The target is a sulfur relay protein of the TusE/DsrC/DsvC family, or possibly one domain of it. Its binding site spans helices and neighboring loops.

Target sequence: MPTTTIAGRDIEVNDEGFLTDPAQWDEALGTELATLIGVEMTERHWEVVRFLRRDHAARGETPTLRRVSSEGGFPTKELFDLFPKKPAKKMSYVAGLPKPKGCV

The starting binder is an antibody Fv: VH: EVQLVQSGAEVKKPGASVKVSCKASGYTVTDYEMHWVRQAPGQGLEWIGYIFPKFGLITYRRKFQGRVTMTADTSTSTVYMELSSLRSEDTAVYYCARLKGLDNALVFDYWGQGTLVTVSS VL: DVQVTQSPSSLSASVGDRVTITCRSSQSAANPFGVNLLSWYLHKPGKAPQLLIYEASKRASGVPDRFSGSGSGTDFTLTISSLQPEDFATYYCQQMQIGSATFGQGTKVEIK

Predicted complex (target, then binder):
């Protein structure tokens, strides 16, 4: 299992580099993950990420892009502006969550 | 214009401590990681660790764990690196460097001028 | 820990020569989106390191065309197509990880 160390913590990641233990995540680690993929976080980005974390805690799975838009109230165009190119994958990565079902 | 200005050269005895400062201007120091890198004479660049002041996130390379402390004073836009229990192999030029996103990558876009720390008996 | 090894450790070349430096990593430099987080820096005595190449192959602003980078995954190359007198320096590749960075040991390029 690949690991990396941040602030004295060993962080377990899968072969793609996604966190495998959502309990290790906090917003400071989320900032590091965003930085690693070139996303400069704003408060609006954090609103999206917090929605993903709350929805995952309630339902046990990462919301799809469509669900983030329809249930989270974030227009799809805005999600592409915040997380360019692969928003579902990028949102999930920064949120320390598995990719949503069907995401490649 | 972004600038990183470091404190002046230091001469220290073995067992002492040194605290190097890095004053940032032209940007908000809490918004970016500040990394520290050193180069001993005849050696390559060696990464020491970083501080991200906004989140209080600090990581040290394992070999420096227990001897290095990084702090920030946001009111003066200054980051510090303190290295204790100095030994002769700690003689090096110490650099601060800002980490910033560029396109889809992370780069050290601005570096301080370097601070020579000499440890001698 | 990620190991990053450069080859050669040093070389001597004449003005106008093509110079090739390799960088090999124990772990892929690609992030989950396929971006290689591998940069090249130039370092001269008495000066701060200078960014040359980022994302394995992109030149930083102001870097001359004679510098180019290539590679992916674990194997990378810096090429100087026609060495100039100002290019004598030590060159470093640098890989970024989550919350850490690793420099290669450096390649000293000396002009004959």
């Amino acid at each position: 299992m690949p690991t990396t160390t941040i602030a004295g913590r060993d962080i377990e990641v899968n072969d793609e580099g996604f966190l495998t233990d959502p309990a290790q995540w906090d917003e400071a680690l989320g900032t590091e993950l965003a930085t690693l993929i070139g996303v400069e976080m704003t408060e609006r980005h954090w609103e999206v990420v917090r929605f993903l974390r709350r929805d995952h805690a309630a339902r046990g799975e990462t919301p799809t892009l469509r669900r983030v838009s329809s249930e989270g109230g974030f227009p799809t165009k805005e999600l592409f502006d915040l997380f360019p190119k692969k928003p579902a994958k990028k949102m999930s990565y920064v949120a320390g969550l598995p990719k949503p079902k069907g995401c490649v | 214009e972004v600038q990183l200005v470091q404190s002046g050269a230091e001469v220290k005895k073995p067992g002492a401590s040194v605290k190097v400062s890095c004053k940032a201007s032209g940007y908000t120091v809490t918004d970016y990681e500040m990394h520290w890198v050193r180069q001993a004479p005849g050696q390559g660049l060696e990464w020491i660790g970083y501080i991200f002041p906004k989140f209080g996130l600090i990581t040290y390379r394992r070999k420096f764990q227990g001897r290095v402390t990084m702090t920030a004073d946001t009111s003066t836009s200054t980051v510090y690196m303190e290295l204790s229990s100095l030994r002769s192999e700690d003689t090096a030029v110490y650099y601060c460097a800002r980490l910033k996103g560029l396109d889809n990558a992370l780069v050290f876009d601005y570096w301080g001028q370097g601070t020579l720390v000499t440890v001698s008996s | 820990d990620v190991q990053v090894t450069q080859s050669p450790s040093s070389l001597s070349a004449s003005v106008g020569d093509r110079v090739t430096i390799t960088c090999r990593s124990s772990q892929s430099a690609a992030n989950p989106f396929g971006v290689n987080l591998l940069s090249w820096y130039l370092h001269k005595p008495g000066k701060a390191p200078q960014l040359l190449i980022y994302e394995a192959s992109k030149r930083a602003s102001g870097v001359p065309d004679r510098f180019s980078g290539s590679g992916s995954g674990t194997d990378f190359t810096l090429t100087i197509s026609s060495l100039q007198p100002e290019d004598f320096a030590t060159y470093y590749c640098q890989q970024m990880q989550i919350g850490s960075a690793t420099f290669g040991q450096g390649t000293k390029v000396e002009i004959k």

The site includes a helical stretch from A28 to I37, the following loop with G38 and E40, loops near the N-terminus, and a lysine-rich patch around Y93. Binder residues carry H: or L: for the heavy or light chain, and unprefixed residues belong to the target. Numbering is sequential along each chain. All structures and binding effects here come from computation rather than experiment.

Q: L:F33, in CDR-L1, rests against I37, K86, K89, K90 and Y93. What does L:F33V do?

A: It is predicted to be harmful, and the mutant has no reliable pose. Valine probably cannot cover the surface that the flat ring does.

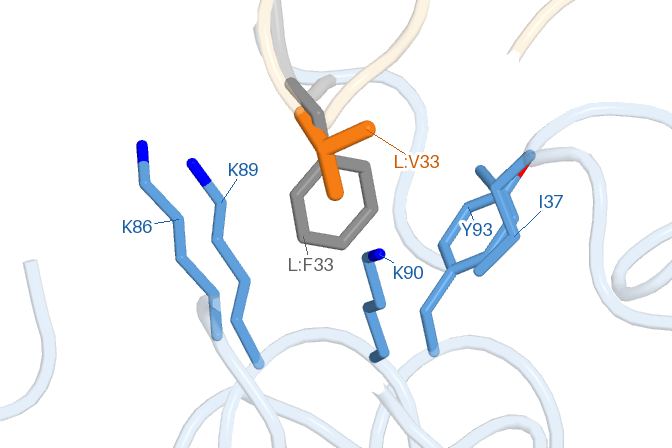
L:F33V beside I37, K89 and Y93, with the old side chain gray, the new one orange and target residues blue. Dashes in these pictures mark polar contacts in a single prediction; the discussion ignores those that don't recur across predictions.

Q: Several of that ring's neighbors are lysines. How does the acidic replacement L:F33E fare?

A: The prediction is that it is very harmful. No dependable pose emerges, but the lysines may be offering their hydrocarbon stems for packing more than their charges for pairing.

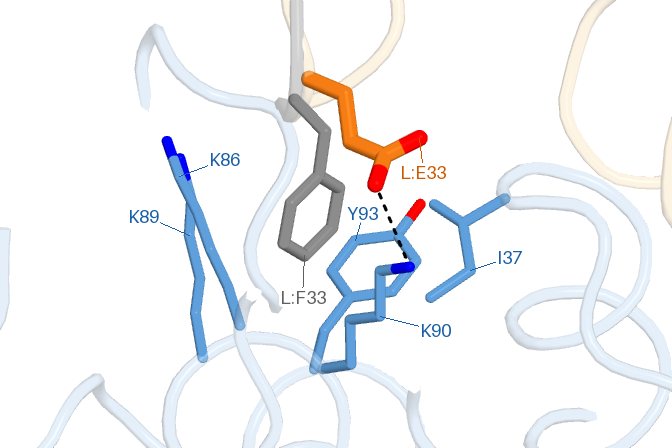
L:F33E with K86, K89 and K90.

Q: L:I98, in CDR-L3, touches I6, L33 and L36. What follows from L:I98Q?

A: This mutant is predicted to be harmful. Its placement is uncertain, though a polar amide plausibly suits these aliphatic neighbors poorly.

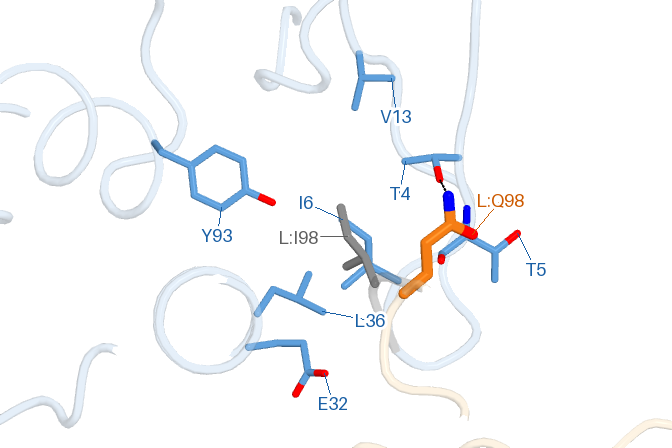
L:I98Q with I6, V13 and L36.

Q: H:L57, in CDR-H2, lies against E32, while L:F33 meets I37, Y93 and the lysines. What if H:L57I and L:F33H come together?

A: The pair is predicted to be very harmful, with no trustworthy pose. Histidine's smaller, more polar ring may be responsible, but this mutant cannot separate the two replacements.

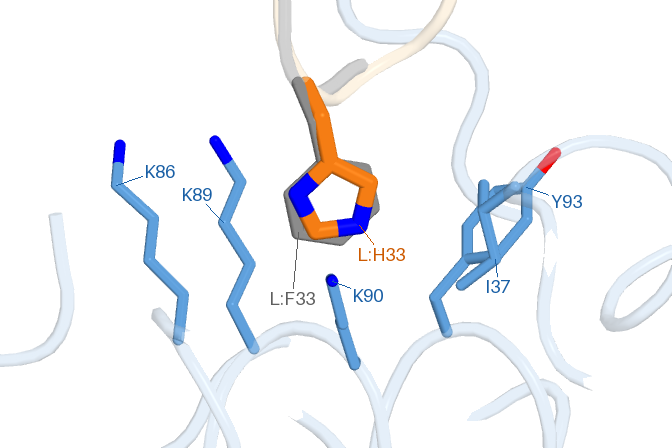
L:F33H laid onto the parent's pose, with I37, K89 and Y93.

Q: L:G99, in CDR-L3, only grazes I6 and E32. What is the effect of L:G99E?

A: It is predicted to be very harmful. The complex cannot be modelled confidently. Glutamate might crowd the site, repel E32 or distort a turn that needs glycine.

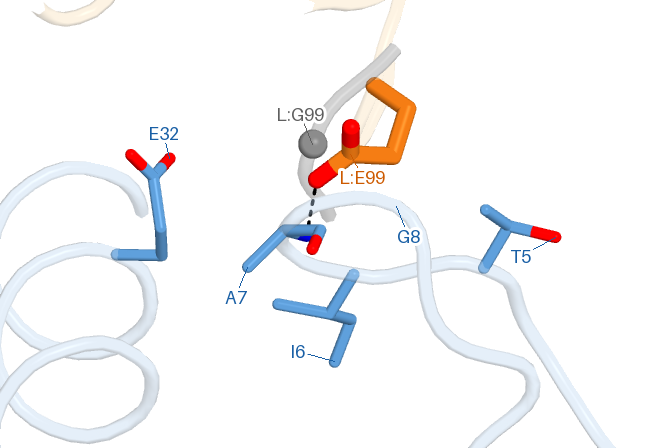
L:G99E with I6, A7 and E32.

Q: H:I58, in CDR-H2, brushes A7, and H:N104, in CDR-H3, brushes K85. What about H:I58R with H:N104W?

A: Together they are predicted to be harmless but no real gain, so neither is kept. The arginine finds no steady partner, the tryptophan lies against K85 and K90, and the H:G101 backbone hydrogen-bonds to E40. Meanwhile L:P32 loses G17, F18 and its hydrogen bond to K89, so gains and losses may cancel.

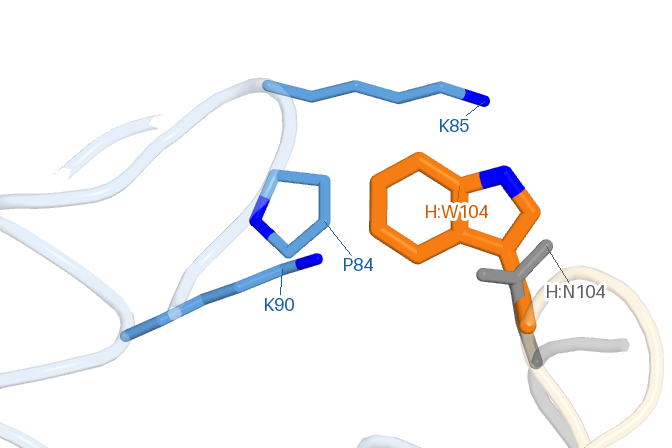
H:N104W with P84, K85 and K90.

Q: L:F33Y adds a hydroxyl to the ring lying among I37, Y93 and the lysines. How is it received?

A: It is predicted to be very harmful, and no reliable pose results. Perhaps the hydroxyl finds neither room nor a hydrogen-bond partner.

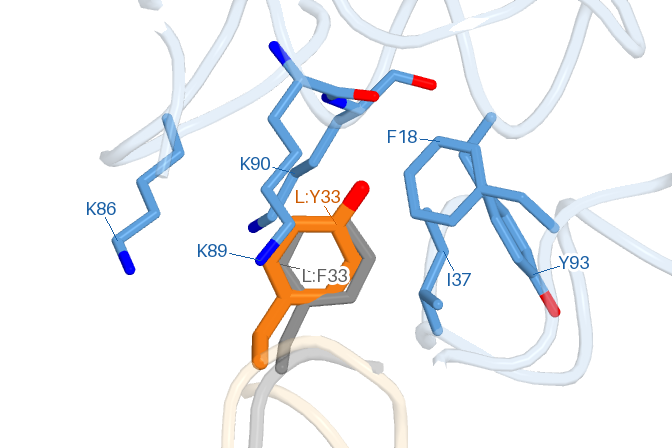
L:F33Y with F18, I37 and Y93.

Q: What happens when L:F33Q puts a neutral amide among those same neighbors?

A: This too is predicted to be very harmful. The new contacts are uncertain, but a flexible polar chain is probably a poor substitute for a nonpolar ring.

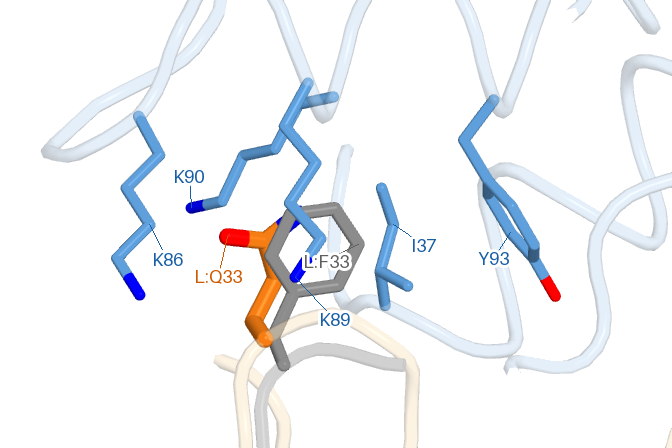
L:F33Q with I37, K90 and Y93.

Q: H:G101, in CDR-H3, has no steady contact with the target. What does H:G101I change?

A: The replacement is predicted to be very helpful, and this mutant succeeds the starting design as the parent sequence. Isoleucine settles against G38 and E40, probably filling space that glycine leaves empty. Elsewhere, framework residue H:R62 gains a salt bridge to D10, while H:L106 loses L36 and L:I98 loses L33.

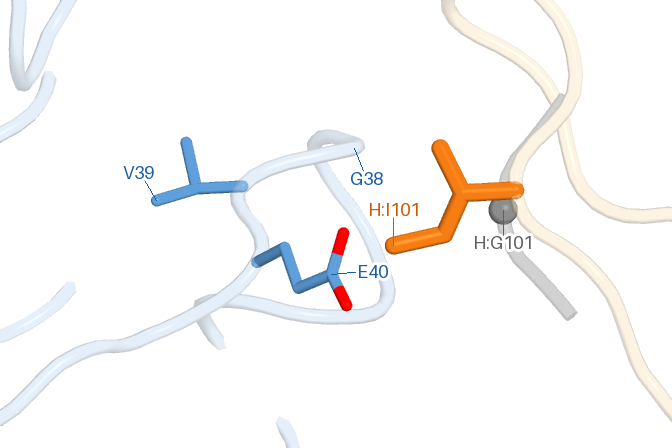
H:G101I with G38, V39 and E40.

Q: In CDR-H2, H:P53 has no steady target partner and H:F55 leans on T31. How do H:P53L and H:F55E fare together?

A: They are predicted to be helpful, and both join the parent sequence. The leucine makes no steady contact, and the glutamate still meets T31. Nearby, H:K54 gains a hydrogen bond to the M41 backbone and H:T59 reaches A7, while L:N31 picks up I37. The loop may sit differently, though neither replacement can be credited alone.

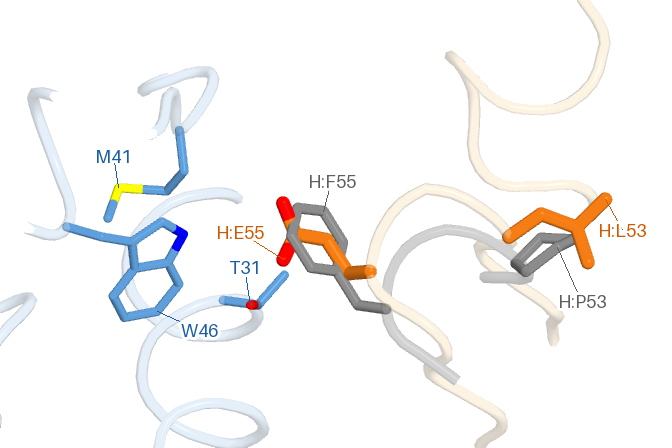
H:F55E and H:P53L with T31, M41 and W46.

Q: H:I101 touches G38 and E40. What does the reversion H:I101G do in this background?

A: Reverting is predicted to be harmful. Glycine only skims G38, and although H:L102 takes up E40, the light chain loses packing against L36, I37 and Y93. The isoleucine may therefore steady the wider interface.

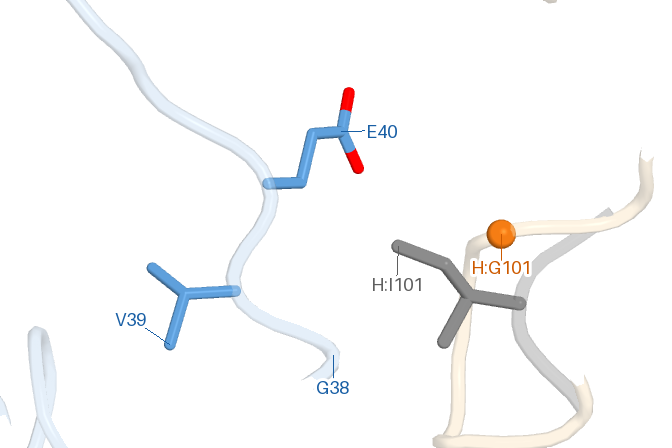
H:I101G with G38, V39 and E40.

Q: And H:I101L, which offers G38 and E40 an isomer of that side chain?

A: Leucine is predicted to be harmful. It keeps G38 but misses E40, and H:L57 loses A28 while L:N31 loses its packing with L36. Branching close to the backbone seems to matter here, beyond hydrophobicity alone.

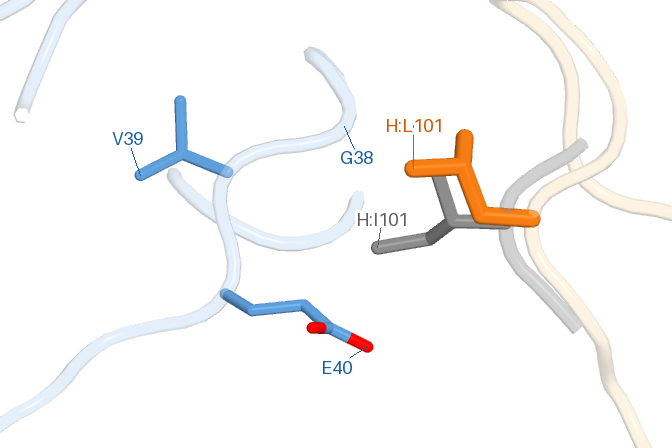
H:I101L with G38, V39 and E40.

Q: L:P32, in CDR-L1, nestles against E16, G17, F18 and Y93, with a backbone hydrogen bond to K89. L:Q97, in CDR-L3, just reaches L36. What comes of L:P32Y with L:Q97Y?

A: The combination is predicted to be very harmful. L:Y32 touches E16, K89 and Y93 but lacks G17, F18 and the hydrogen bond, and L:Y97 only grazes P2 and L36. The binder shifts, gaining hydrogen bonds to A7 and T4 but losing the one to M41. Losing the compact proline is a plausible cause, though it is not tested alone.

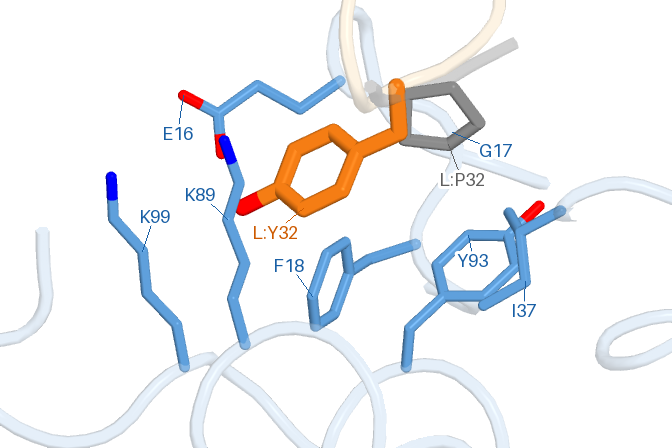
L:P32Y with E16, G17, F18, K89 and Y93.

Q: L:F33 still contacts I37, K86, K89, K90 and Y93. What does the nonpolar replacement L:F33L do?

A: It is predicted to be very harmful. Leucine retains I37, K89 and K90 but not K86 or Y93. L:P32 also loses E16, and H:K54 its bond to M41. Hydrophobicity apparently cannot make up for the ring's shape and reach.

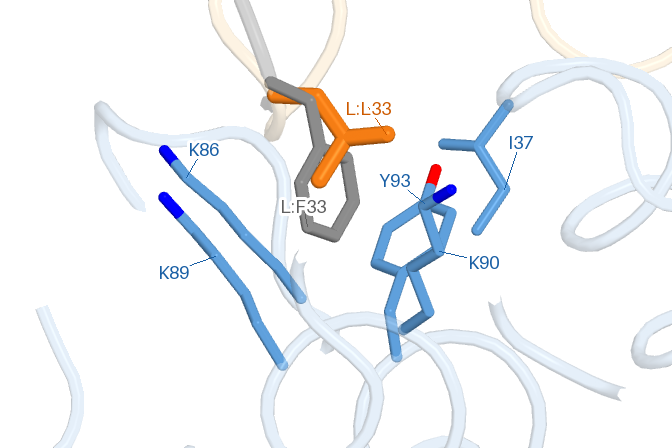
L:F33L with I37, K86 and Y93.

Q: With the ring's neighbors unchanged, how does L:F33Y fare in the current parent sequence?

A: Again it is predicted to be very harmful, with no dependable pose. The heavy-chain replacements seem to do nothing to accommodate the hydroxyl.

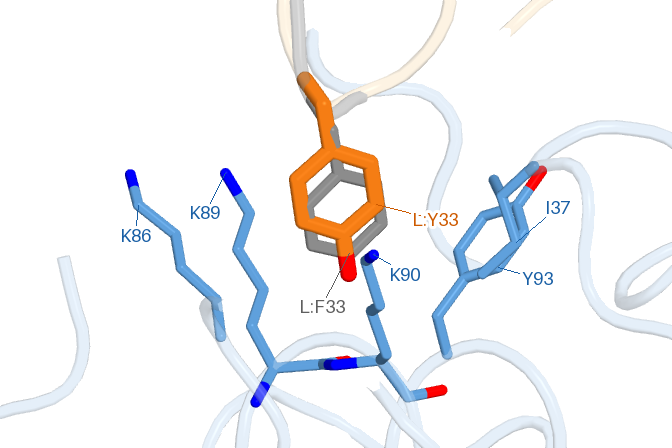
L:F33Y with I37, K89 and Y93.

Q: H:L57 now lies along A28, T31 and E32. What does H:L57I do by itself?

A: It is predicted to be harmless, about level with the parent sequence, and is not kept. Isoleucine holds A28 and T31 while giving up E32. This suggests that histidine causes the harm in the earlier pairing with L:F33H, although the background differs.

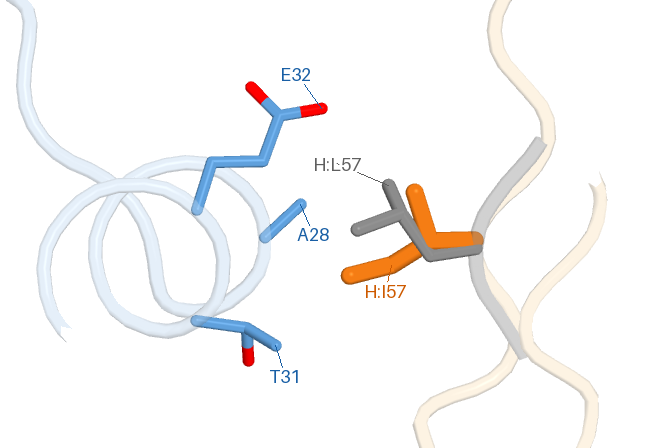
H:L57I with A28, T31 and E32.

Q: H:L106, in CDR-H3, sits against T35. What is the result of H:L106P?

A: Proline is predicted to be helpful and is carried forward. It keeps T35, which H:I101 now also touches, and H:E55 gains a hydrogen bond to W46. H:T59 loses A7, and L:N31 its packing with L36. Proline may hold the loop in a favorable shape.

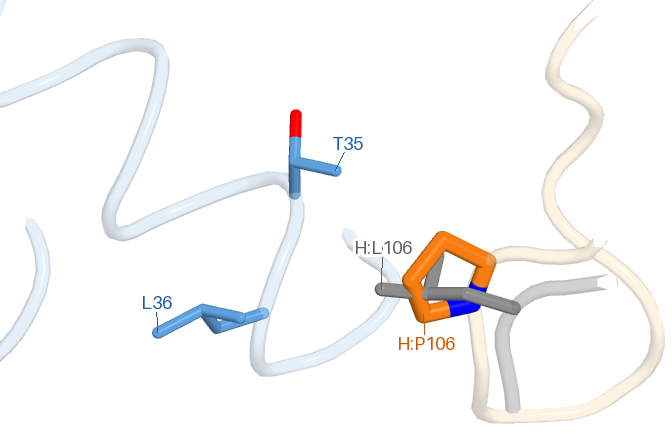
H:L106P with T35 and L36.

The best design overall combines H:P53L, H:F55E, H:G101I and H:L106P, and is predicted to bind far better than the start, with a confidently modelled interface.

Final sequence: VH: EVQLVQSGAEVKKPGASVKVSCKASGYTVTDYEMHWVRQAPGQGLEWIGYIFLKEGLITYRRKFQGRVTMTADTSTSTVYMELSSLRSEDTAVYYCARLKILDNAPVFDYWGQGTLVTVSS VL: DVQVTQSPSSLSASVGDRVTITCRSSQSAANPFGVNLLSWYLHKPGKAPQLLIYEASKRASGVPDRFSGSGSGTDFTLTISSLQPEDFATYYCQQMQIGSATFGQGTKVEIK

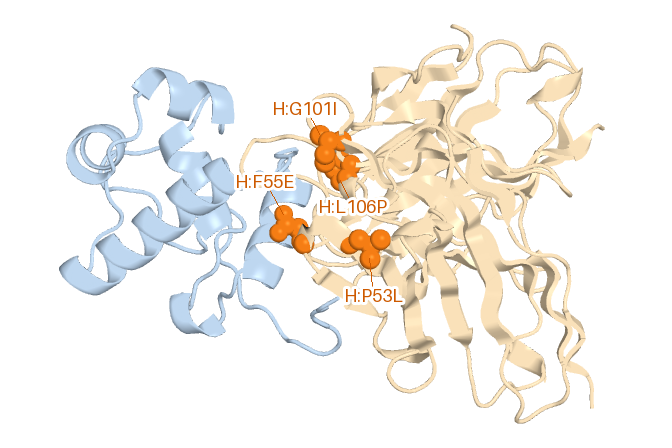
The whole final complex, with the target pale blue, the binder pale orange and side chains that differ from the start as orange spheres.

For this target, the predictions favor a closely fitted, nonpolar light-chain surface. That means phenylalanine at L:33 against I37, Y93 and the lysines, isoleucine at L:98 against L33 and L36, glycine at L:99, and probably proline at L:32.

On the heavy chain they favor isoleucine at H:101 against T35, G38 and E40, proline at H:106, and leucine at H:53 paired with glutamate at H:55. Either leucine or isoleucine serves at H:57. Polar contacts complete the modelled interface, including H:Y50 and H:T59 with E32, H:K54 with the M41 backbone, and H:R62 with D10.

The predictions argue against aliphatic, polar or charged residues at L:33, and even against tyrosine there. They also disfavor glutamine at L:98, glutamate at L:99, and glycine or leucine at H:101.